# Nanobody substitutions against a Sel1 repeat family protein

Target, a Sel1 repeat family protein: MKFFVIAAHIFFLTAQNAFSQSFDKGFTAYMLGNYFQAIIEWRHKASLGSATAMANLGNMYEVGAGVEQDKVLAHQWYNLAASNGDVVARKNKQNLEKNMTELQISNARILAKKCMVSGYLDCD

Starting nanobody, numbered sequentially along the chain: QVQLQESGGGLVQAGGSLRLSCAASGHSLNKYSVGWFRQAPGKEREFVGAIDWFSSYTSYADSVKDRFTISRDNAKNTVYLEMNNLKPEDTAVYYCAATNPREGKNVGSPGPAYWGQGTQVTVSS

In silico complex, binder last:
């Protein structure tokens, strides 16, 4: 009983931290229309392994907000986000593929692997 | 151009709950990311939380996480802010804002942000 209660508290705190979304300077800039600043903030969070920041970068490259539109880089960032557990990024990646050539998809996967192996430092 | 109107503000006692609405006209919100900001007297406007347009991804300020929830109702063209366990420090004018990144296609230029007029929330102790 005592051990079970301790385990429940640990899981609850871990689940809350994993579910709770902390303050996102990038999302604040994004909501103000400051898309370039949002990208700067999310690139920093992505270098720390944030799947949410990776998904947001994917969206910015997909639509060309704050950066030049680039489907290959969008796919790269969605792929990395999905690999870090972002289910929505997986859906976005699959939808984006409908408008990409197989060569573009292949290149995007190569770039995603290069980015991941570098510890998220070589991602452009 | 999308036009936004907040409603549902008012006076509530600490520990209480309130639901704000951000209703849009002119355009459908289903292609807009929508967020909530607040401004207390003498303070800068601060981010409260937002919901993106295609994934229902949400993000919240740390001060409100686990107490506030944002949801979207596309049929009513409205985004909601559910505020629970309200505290006196939540007292502010609450604004909704919307952005569509497809409208800001120039690199390095800010895209448009559309704002409502605000609704007062007052939390008494």
């Amino acid at each position: 009983m005592k051990f079970f209660v301790i385990a429940a508290h640990i899981f609850f705190l871990t689940a809350q931290n994993a579910f709770s979304q902390s303050f996102d300077k990038g999302f604040t800039a994004y909501m103000l229309g400051n898309y370039f600043q949002a990208i700067i903030e999310w690139r920093h969070k992505a270098s720390l392994g944030s799947a949410t920041a990776m998904a947001n970068l994917g969206n910015m490259y997909e639509v060309g907000a704050g950066v030049e539109q680039d489907k290959v880089l969008a796919h790269q960032w969605y792929n990395l986000a999905a690999s870090n557990g972002d289910v929505v990024a997986r859906k976005n990646k699959q939808n984006l593929e409908k408008n990409m050539t197989e060569l573009q998809i292949s290149n995007a996967r190569i770039l995603a692997k290069k980015c991941m192996v570098s510890g998220y430092l070589d991602c452009d | 151009q999308v036009q936004l109107q907040e409603s549902g503000g008012g006076l509530v006692q600490a520990g209480g709950s309130l639901r704000l609405s951000c209703a849009a006209s002119g355009h459908s919100l289903n292609k807009y990311s929508v967020g909530w900001f607040r401004q207390a007297p003498g303070k800068e406007r601060e981010f409260v939380g937002a919901i993106d347009w295609f994934s229902s991804y949400t993000s919240y300020a740390d001060s409100v996480k686990d107490r506030f929830t944002i949801s979207r109702d596309n049929a009513k063209n409205t985004v909601y802010l559910e505020m629970n366990n309200l505290k006196p420090e939540d007292t502010a004018v609450y604004y909704c804002a919307a952005t569509n990144p497809r409208e800001g296609k120039n690199v390095g230029s800010p895209g448009p942000a559309y704002w409502g007029q605000g609704t007062q929330v007052t939390v008494s102790s």

All structures and binding effects described here were predicted by computation rather than measured.

1. Thr99Val and Lys105Pro were made together in the binder's CDR3. The starting design had no reliable pose, so the old residues' partners were unknown. This variant was predicted to bind less tightly than the start. It could not be placed on the target either, leaving no contacts to explain the result.

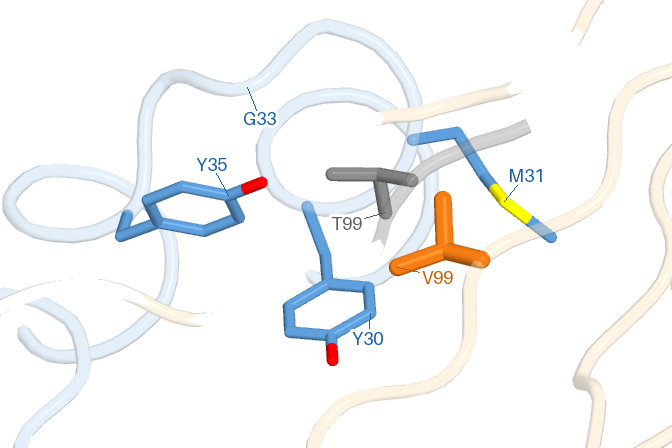
Thr99Val, with the old side chain in gray, the new one in orange, and target Tyr30, Met31, Gly33 and Tyr35 in blue. Dashes in these pictures mark polar contacts in a single prediction; only those that persist from model to model count as bonds in the text.

2. Thr99Ile and Pro110Leu changed CDR3 of the starting design, again with no known contacts beforehand. Binding-wise, the variant was predicted to be impaired. Its pose stayed uncertain, and neither substitution could be blamed individually.

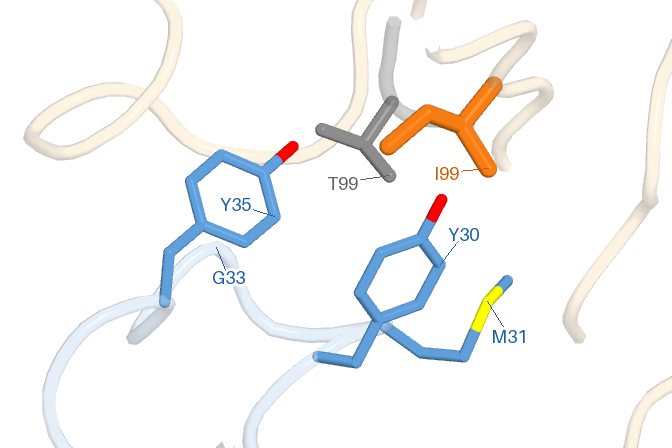
Thr99Ile beside target Tyr30, Met31, Gly33 and Tyr35.

3. Lys105Trp exchanged a flexible, charged CDR3 side chain of unknown contacts for a large aromatic one. The predicted consequence was weaker binding than the start. The added hydrophobic surface did not produce a dependable pose.

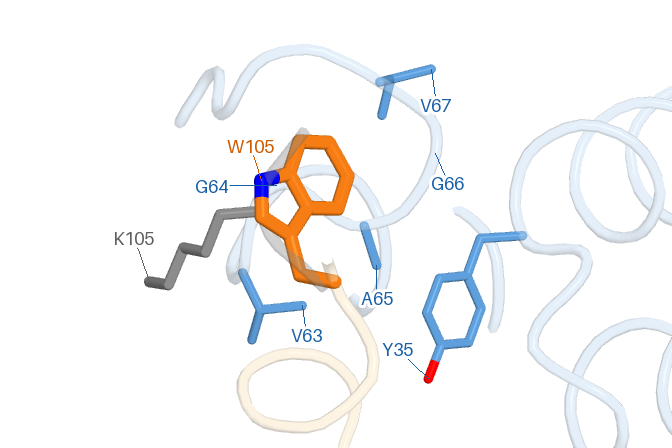
Lys105Trp with target Tyr35 and Val63 through Val67.

4. Ser33Lys in CDR1 and Asp52Trp in CDR2 enlarged two residues whose partners were likewise undefined. The variant was computed to bind less tightly than the starting design, which remained the current lead. With the complex still unresolved, no structural reason could be given.

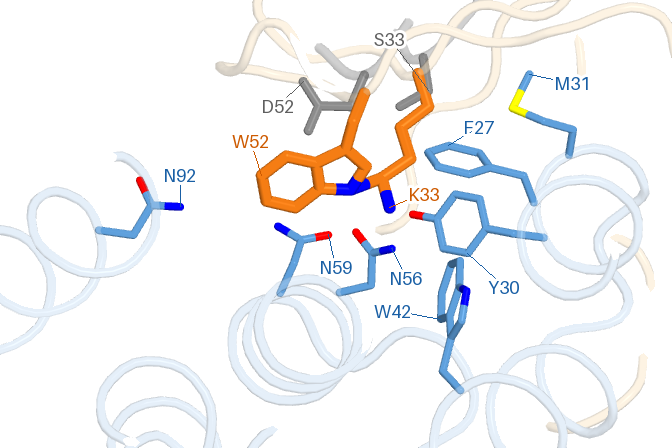
Ser33Lys and Asp52Trp among target residues including Phe27, Tyr30, Met31 and Trp42.

5. Asp52Met in CDR2 and Arg102Tyr in CDR3 replaced two charged residues that had no assignable contacts. Modelled binding improved, and the variant became the current lead. A credible pose emerged, with Met52 against target Phe27 and Tyr30, and Tyr102 against target Val63. These largely nonpolar surfaces probably suited uncharged side chains, which cost less to remove from water, although the two contributions were not separated.

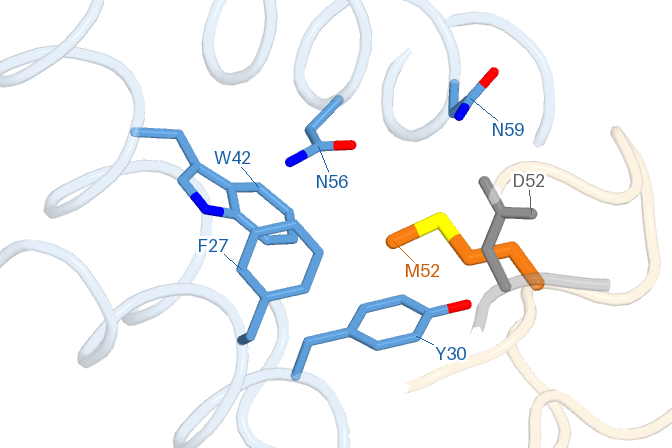
Asp52Met with target Phe27, Tyr30, Trp42, Asn56 and Asn59.

6. Gly35Asn added a side chain at a CDR1 position that had only grazed target Met31. The predicted consequence was greatly weakened binding relative to the current lead. The pose became unreliable again. There may have been no room near target Met31 for a larger, polar residue, or the binder's own fold may have depended on glycine.

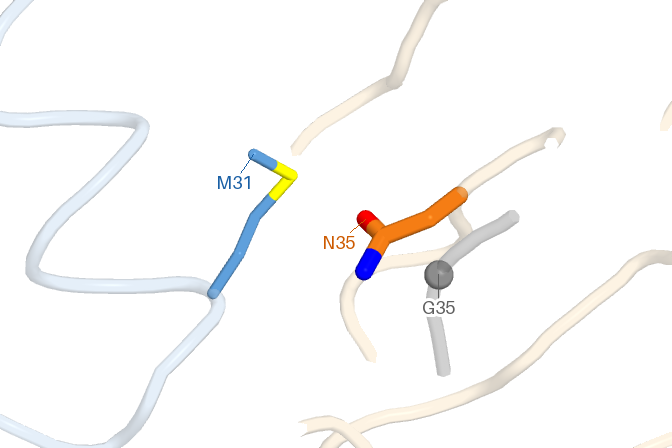
Gly35Asn beside target Met31.

7. Thr99Met and Val107Gln were combined in CDR3. Thr99 had rested against target Tyr30, Met31 and Tyr35, hydrogen-bonding to the last, while Val107 had lain against target Gly66 and Val67. The variant was expected to bind less tightly than the current lead. Its position on the target could not be established. Methionine might have been too long for its space, or glutamine too polar to replace valine.

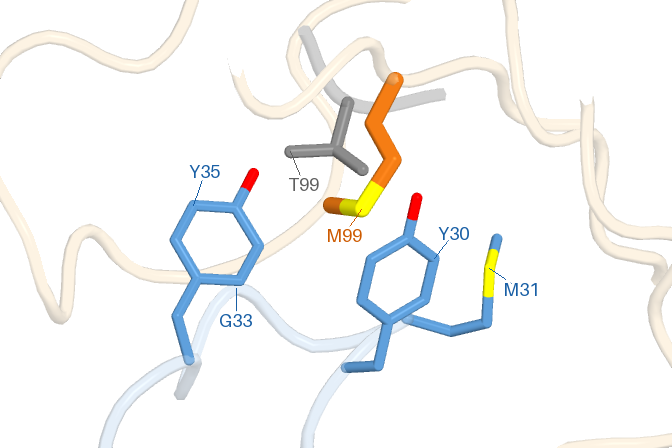
Thr99Met with target Tyr30, Met31, Gly33 and Tyr35.

8. Ser55Asn altered a CDR2 residue that had been in marginal contact with target Asn92. Binding-wise, the variant was predicted to be improved, and it became the current lead. Asn55 lay against target Val88, while binder Tyr57 lost its contact with that residue. The longer side chain may have reached the target more effectively, though this exchange of contacts did not fully explain the gain.

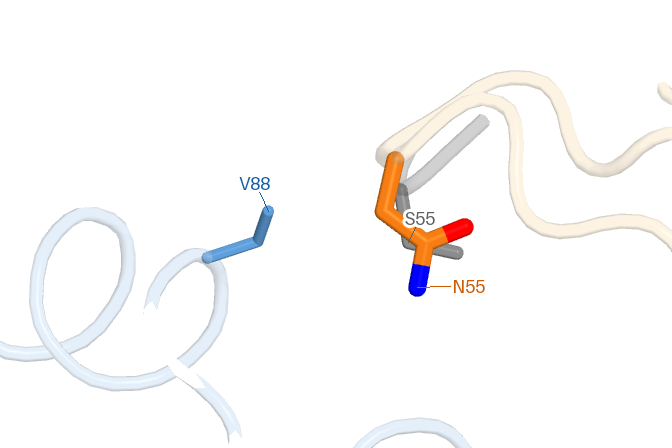
Ser55Asn near target Val88, with the earlier binder superimposed on the variant's pose.

9. Lys105Leu and Gly111Pro both fell in CDR3. Lys105 had brushed target Gly64, and Gly111 had formed a backbone-to-backbone hydrogen bond with target Gly33. The computed consequence was much weaker binding than the current lead. Leu105 only skimmed target Val63, Gly64 and Ala65, while Pro111 met target Gly33 and Tyr35 without the hydrogen bond. Binder Val107 also lost target Val67, and binder Ala113 lost target Leu32. Proline lacks an amide hydrogen and restricts the backbone, so it plausibly disturbed the loop, but leucine may have contributed.

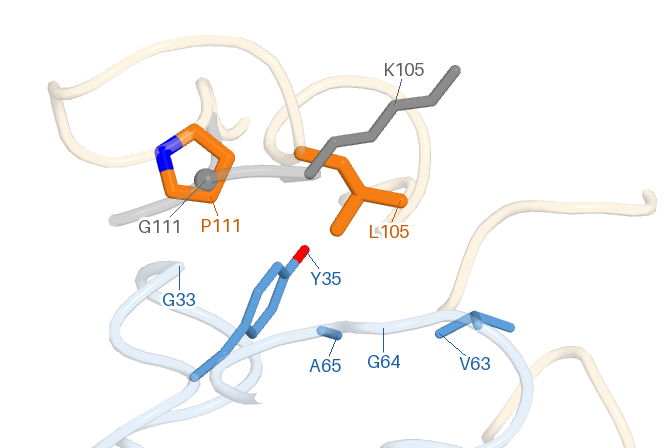
Gly111Pro and Lys105Leu with target Gly33, Tyr35, Val63, Gly64 and Ala65.

10. Val34Met lengthened a CDR1 residue that had made only faint contact with target Met31. The variant was predicted to bind more tightly than the current lead and replaced it. Met34 touched target Met31 just as lightly, so the contacts did not explain the gain. A change in the nanobody's internal packing was one possibility.

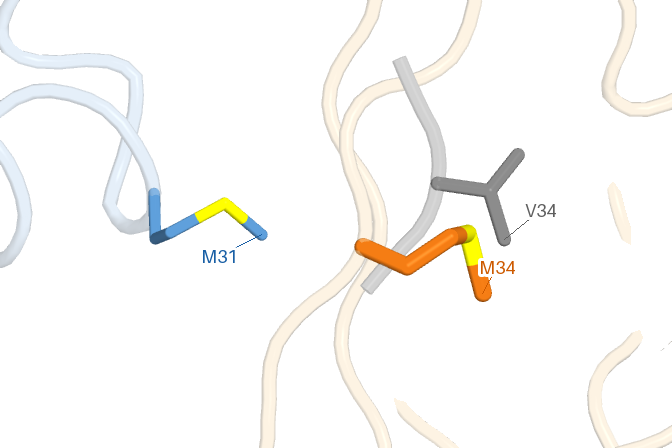
Val34Met beside target Met31.

11. Ser59Pro in CDR2 was paired with Pro101Glu in CDR3. Ser59 had sat against target Phe27, and Pro101 against target Tyr30, Tyr35 and Val63. Modelled binding was severely impaired relative to the current lead. Pro59 still met target Phe27. Glu101 hydrogen-bonded to target Tyr30 and Asn59 and still touched Val63, but no longer Tyr35. The backbone bond from binder Gly111 to target Gly33 disappeared, as did the contact from binder Ala113 to target Leu32. The new hydrogen bonds may not have repaid the cost of partly burying a charge and loosening CDR3, though Pro59 could also have strained its own backbone.

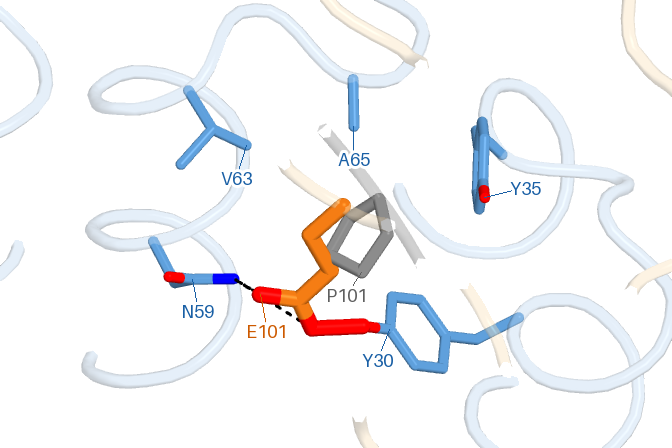
Pro101Glu with target Tyr30, Tyr35, Asn59, Val63 and Ala65.

12. Phe54Gly removed a CDR2 aromatic ring that had covered target Asn56 and Asn59. The predicted consequence was weakened binding, and the current lead stood. Gly54 came only just within reach of target Asn59 and Asn92. The ring had probably supplied useful packing, since even polar amide side chains offer flat faces to lie against.

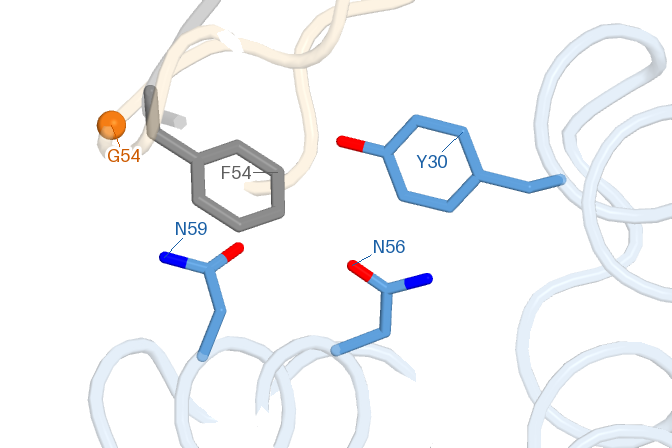
Phe54Gly with target Tyr30, Asn56 and Asn59.

13. Thr99Val and Ala113Val placed two valines in CDR3. Thr99 had contacted target Tyr30 and Met31 and hydrogen-bonded to target Tyr35, while Ala113 had touched target Leu32. The variant was computed to bind more tightly than the current lead, and both substitutions were carried forward. Val99 kept the packing without the hydrogen bond, and Val113 stayed on target Leu32. Elsewhere, binder Trp53 gained packing and a hydrogen bond with target Asn59, and binder Val107 reached target Phe36. Compact nonpolar side chains probably suited this hydrophobic stretch, but neither valine was tested alone. Thr99Val had also appeared in variant 1, so its partner substitution or the surrounding sequence evidently mattered.

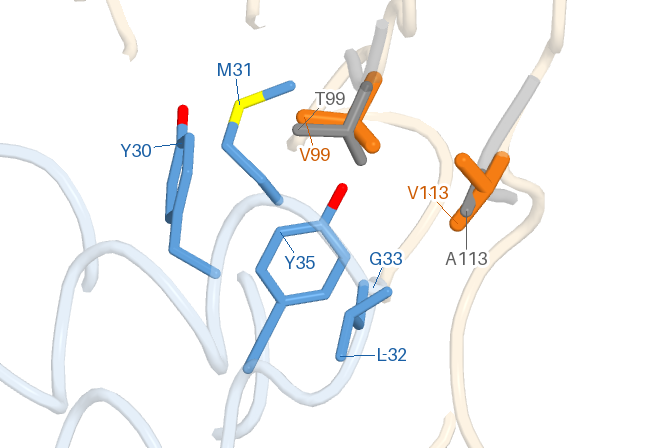
Thr99Val and Ala113Val with target Tyr30, Met31, Leu32, Gly33 and Tyr35.

14. Phe54Trp in CDR2 came with Asn100Gln in CDR3. Phe54 had lain across target Ala55, Asn56 and Asn59, whereas Asn100 had scarcely reached target Tyr35. Binding-wise, the variant was predicted to be impaired against the current lead. Trp54 retained target Asn56 and Asn59 but not Ala55, and Gln100 remained peripheral. Binder Trp53 lost its hold on target Asn59, and binder Gly104 lost its backbone hydrogen bond with target Gly66. The bulkier ring may have displaced its neighbor, although the effect of Gln100 could not be separated.

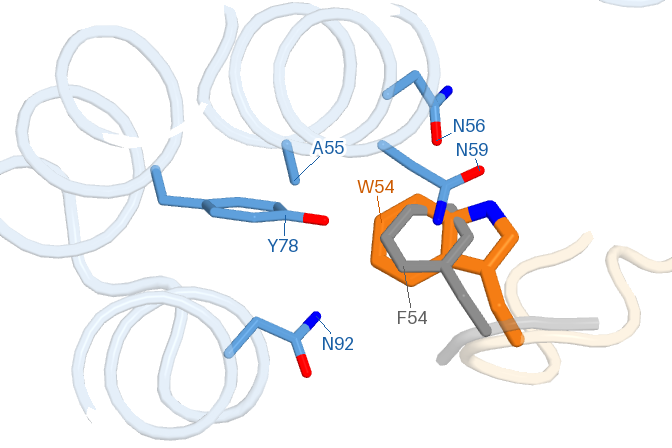
Phe54Trp with target Ala55, Asn56, Asn59, Tyr78 and Asn92.

15. Ser59Lys put a long, positively charged side chain where CDR2 had touched target Phe27. The predicted consequence was roughly preserved binding, and the current lead kept its serine. Lys59 contacted target Asp24 as well as Phe27, and binder Asp62 reached target Ser22, but binder Pro110 left target Asn34. These changes may have offset one another, and nearby opposite charges often add little when exposed to water.

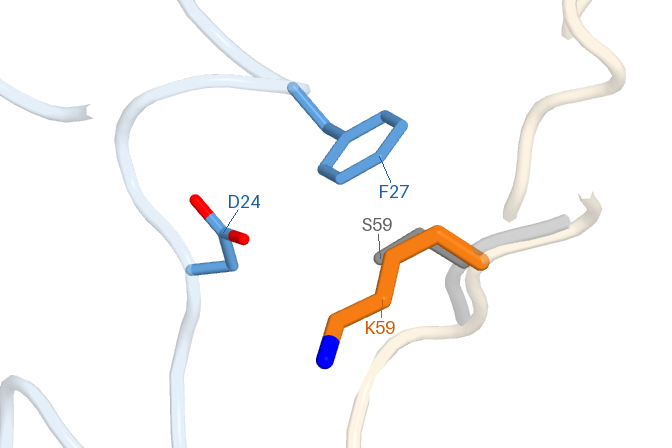
Ser59Lys with target Asp24 and Phe27.

16. Phe54Leu in CDR2 was combined with Lys105His in CDR3. Phe54 had covered target Ala55, Asn56 and Asn59, and Lys105 had lightly touched target Val63 and Gly64. The variant was expected to bind less tightly than the current lead. Leu54 kept only target Asn59, while His105 was as loosely engaged as the lysine. Binder Asn55 gained a hydrogen bond to target Asn56, but binder Trp53 and Pro110 parted from target Asn59 and Asn34, respectively. Loss of the flat ring was a plausible cause, consistent with Phe54Gly, though not isolated here.

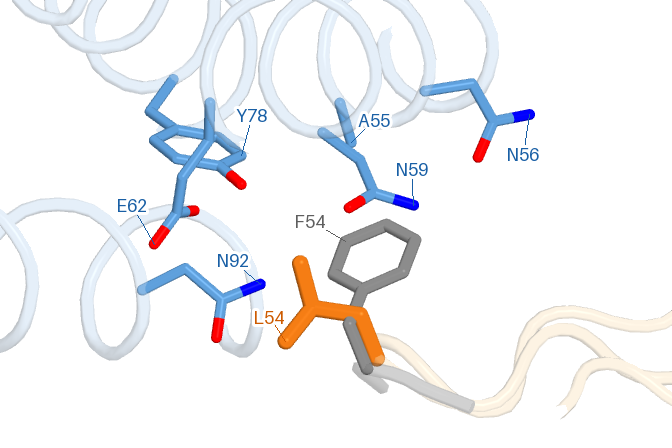
Phe54Leu among target residues including Ala55, Asn56, Asn59 and Glu62.

17. Gly111Asp added an acidic side chain to the CDR3 residue whose backbone had bonded to target Gly33. Modelled binding was impaired compared with the current lead. Asp111 kept that bond and also touched target Tyr35, but binder Trp53 lost its packing and hydrogen bond with target Asn59. Together with the proline variant, this suggested that a side chain here shifted how the binder sat, even when the backbone bond survived.

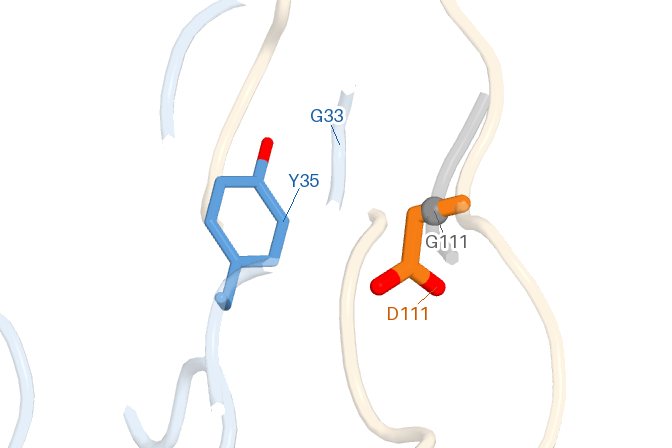
Gly111Asp with target Gly33 and Tyr35.

18. Val99Asn introduced a polar amide where CDR3 had nestled against target Tyr30 and Met31. The predicted consequence was far weaker binding than the current lead. Asn99 hydrogen-bonded to the backbone of target Tyr30 and both bonded to and rested against target Tyr35, but the valine's packing was gone. Binder Trp53 again lost target Asn59, and binder Pro110 lost target Asn34. Hydrogen bonds apparently could not replace the fit against target Tyr30 and Met31 that valine and the similarly shaped threonine had both provided.

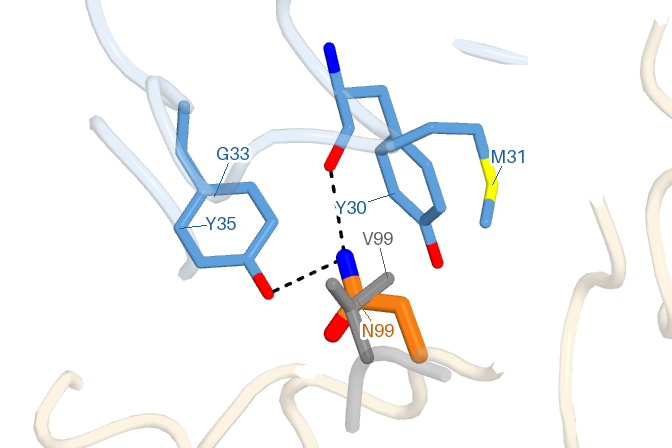
Val99Asn with target Tyr30, Met31, Gly33 and Tyr35.

The best design overall was variant 13, which carried Val34Met, Asp52Met, Ser55Asn, Thr99Val, Arg102Tyr and Ala113Val. It was predicted to bind far better than the start, with a confidently modelled interface.

Final sequence: QVQLQESGGGLVQAGGSLRLSCAASGHSLNKYSMGWFRQAPGKEREFVGAIMWFNSYTSYADSVKDRFTISRDNAKNTVYLEMNNLKPEDTAVYYCAAVNPYEGKNVGSPGPVYWGQGTQVTVSS

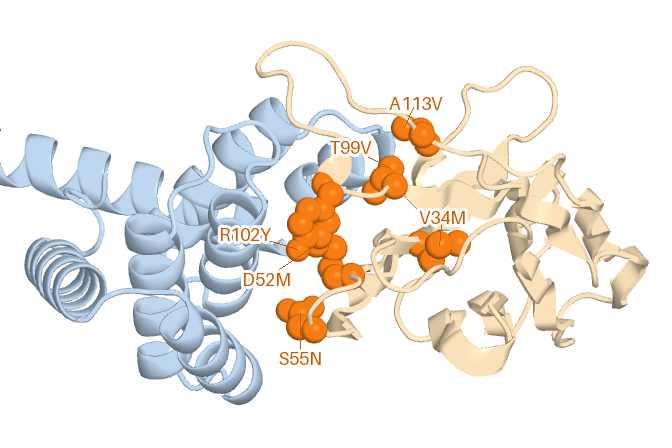
The whole final complex, with the target in pale blue, the binder in pale orange and the side chains that differ from the start as orange spheres.

The predictions favored a binder that covered the target's hydrophobic helical stretch from Phe27 to Leu32 with mostly nonpolar side chains. Binder Met52 lay on target Phe27 and Tyr30, Val99 on target Tyr30 and Met31, and Val113 on target Leu32, supported by the framework aromatics Phe37, Phe47 and Trp115. Binder Pro101 extended this packing to target Tyr35, and Tyr102 to target Val63. Methionine was preferred to valine at binder position 34, for reasons the contacts did not reveal.

In CDR2, the predictions favored phenylalanine at position 54 across target Ala55, Asn56 and Asn59, and asparagine at position 55 beside target Val88. Binder Trp53 hydrogen-bonded to target Asn59, a contact lost in several poorer variants. In CDR3, Gly104 and Gly111 paired their backbones with target Gly66 and Gly33, respectively. Binder position 59 accepted serine or lysine about equally.

The clearest things to avoid in the binder, according to single substitutions, were asparagine at position 35 or 99, aspartate at 111 and removal of the ring at 54. Paired substitutions also argued, less directly, against glutamate at 101, proline at 111 and leucine or tryptophan at 54, and no variant altering Lys105 helped. Overall, the predictions favored keeping Gly35 and Gly111 and fitting nonpolar side chains closely, rather than adding hydrogen bonds at the expense of that fit.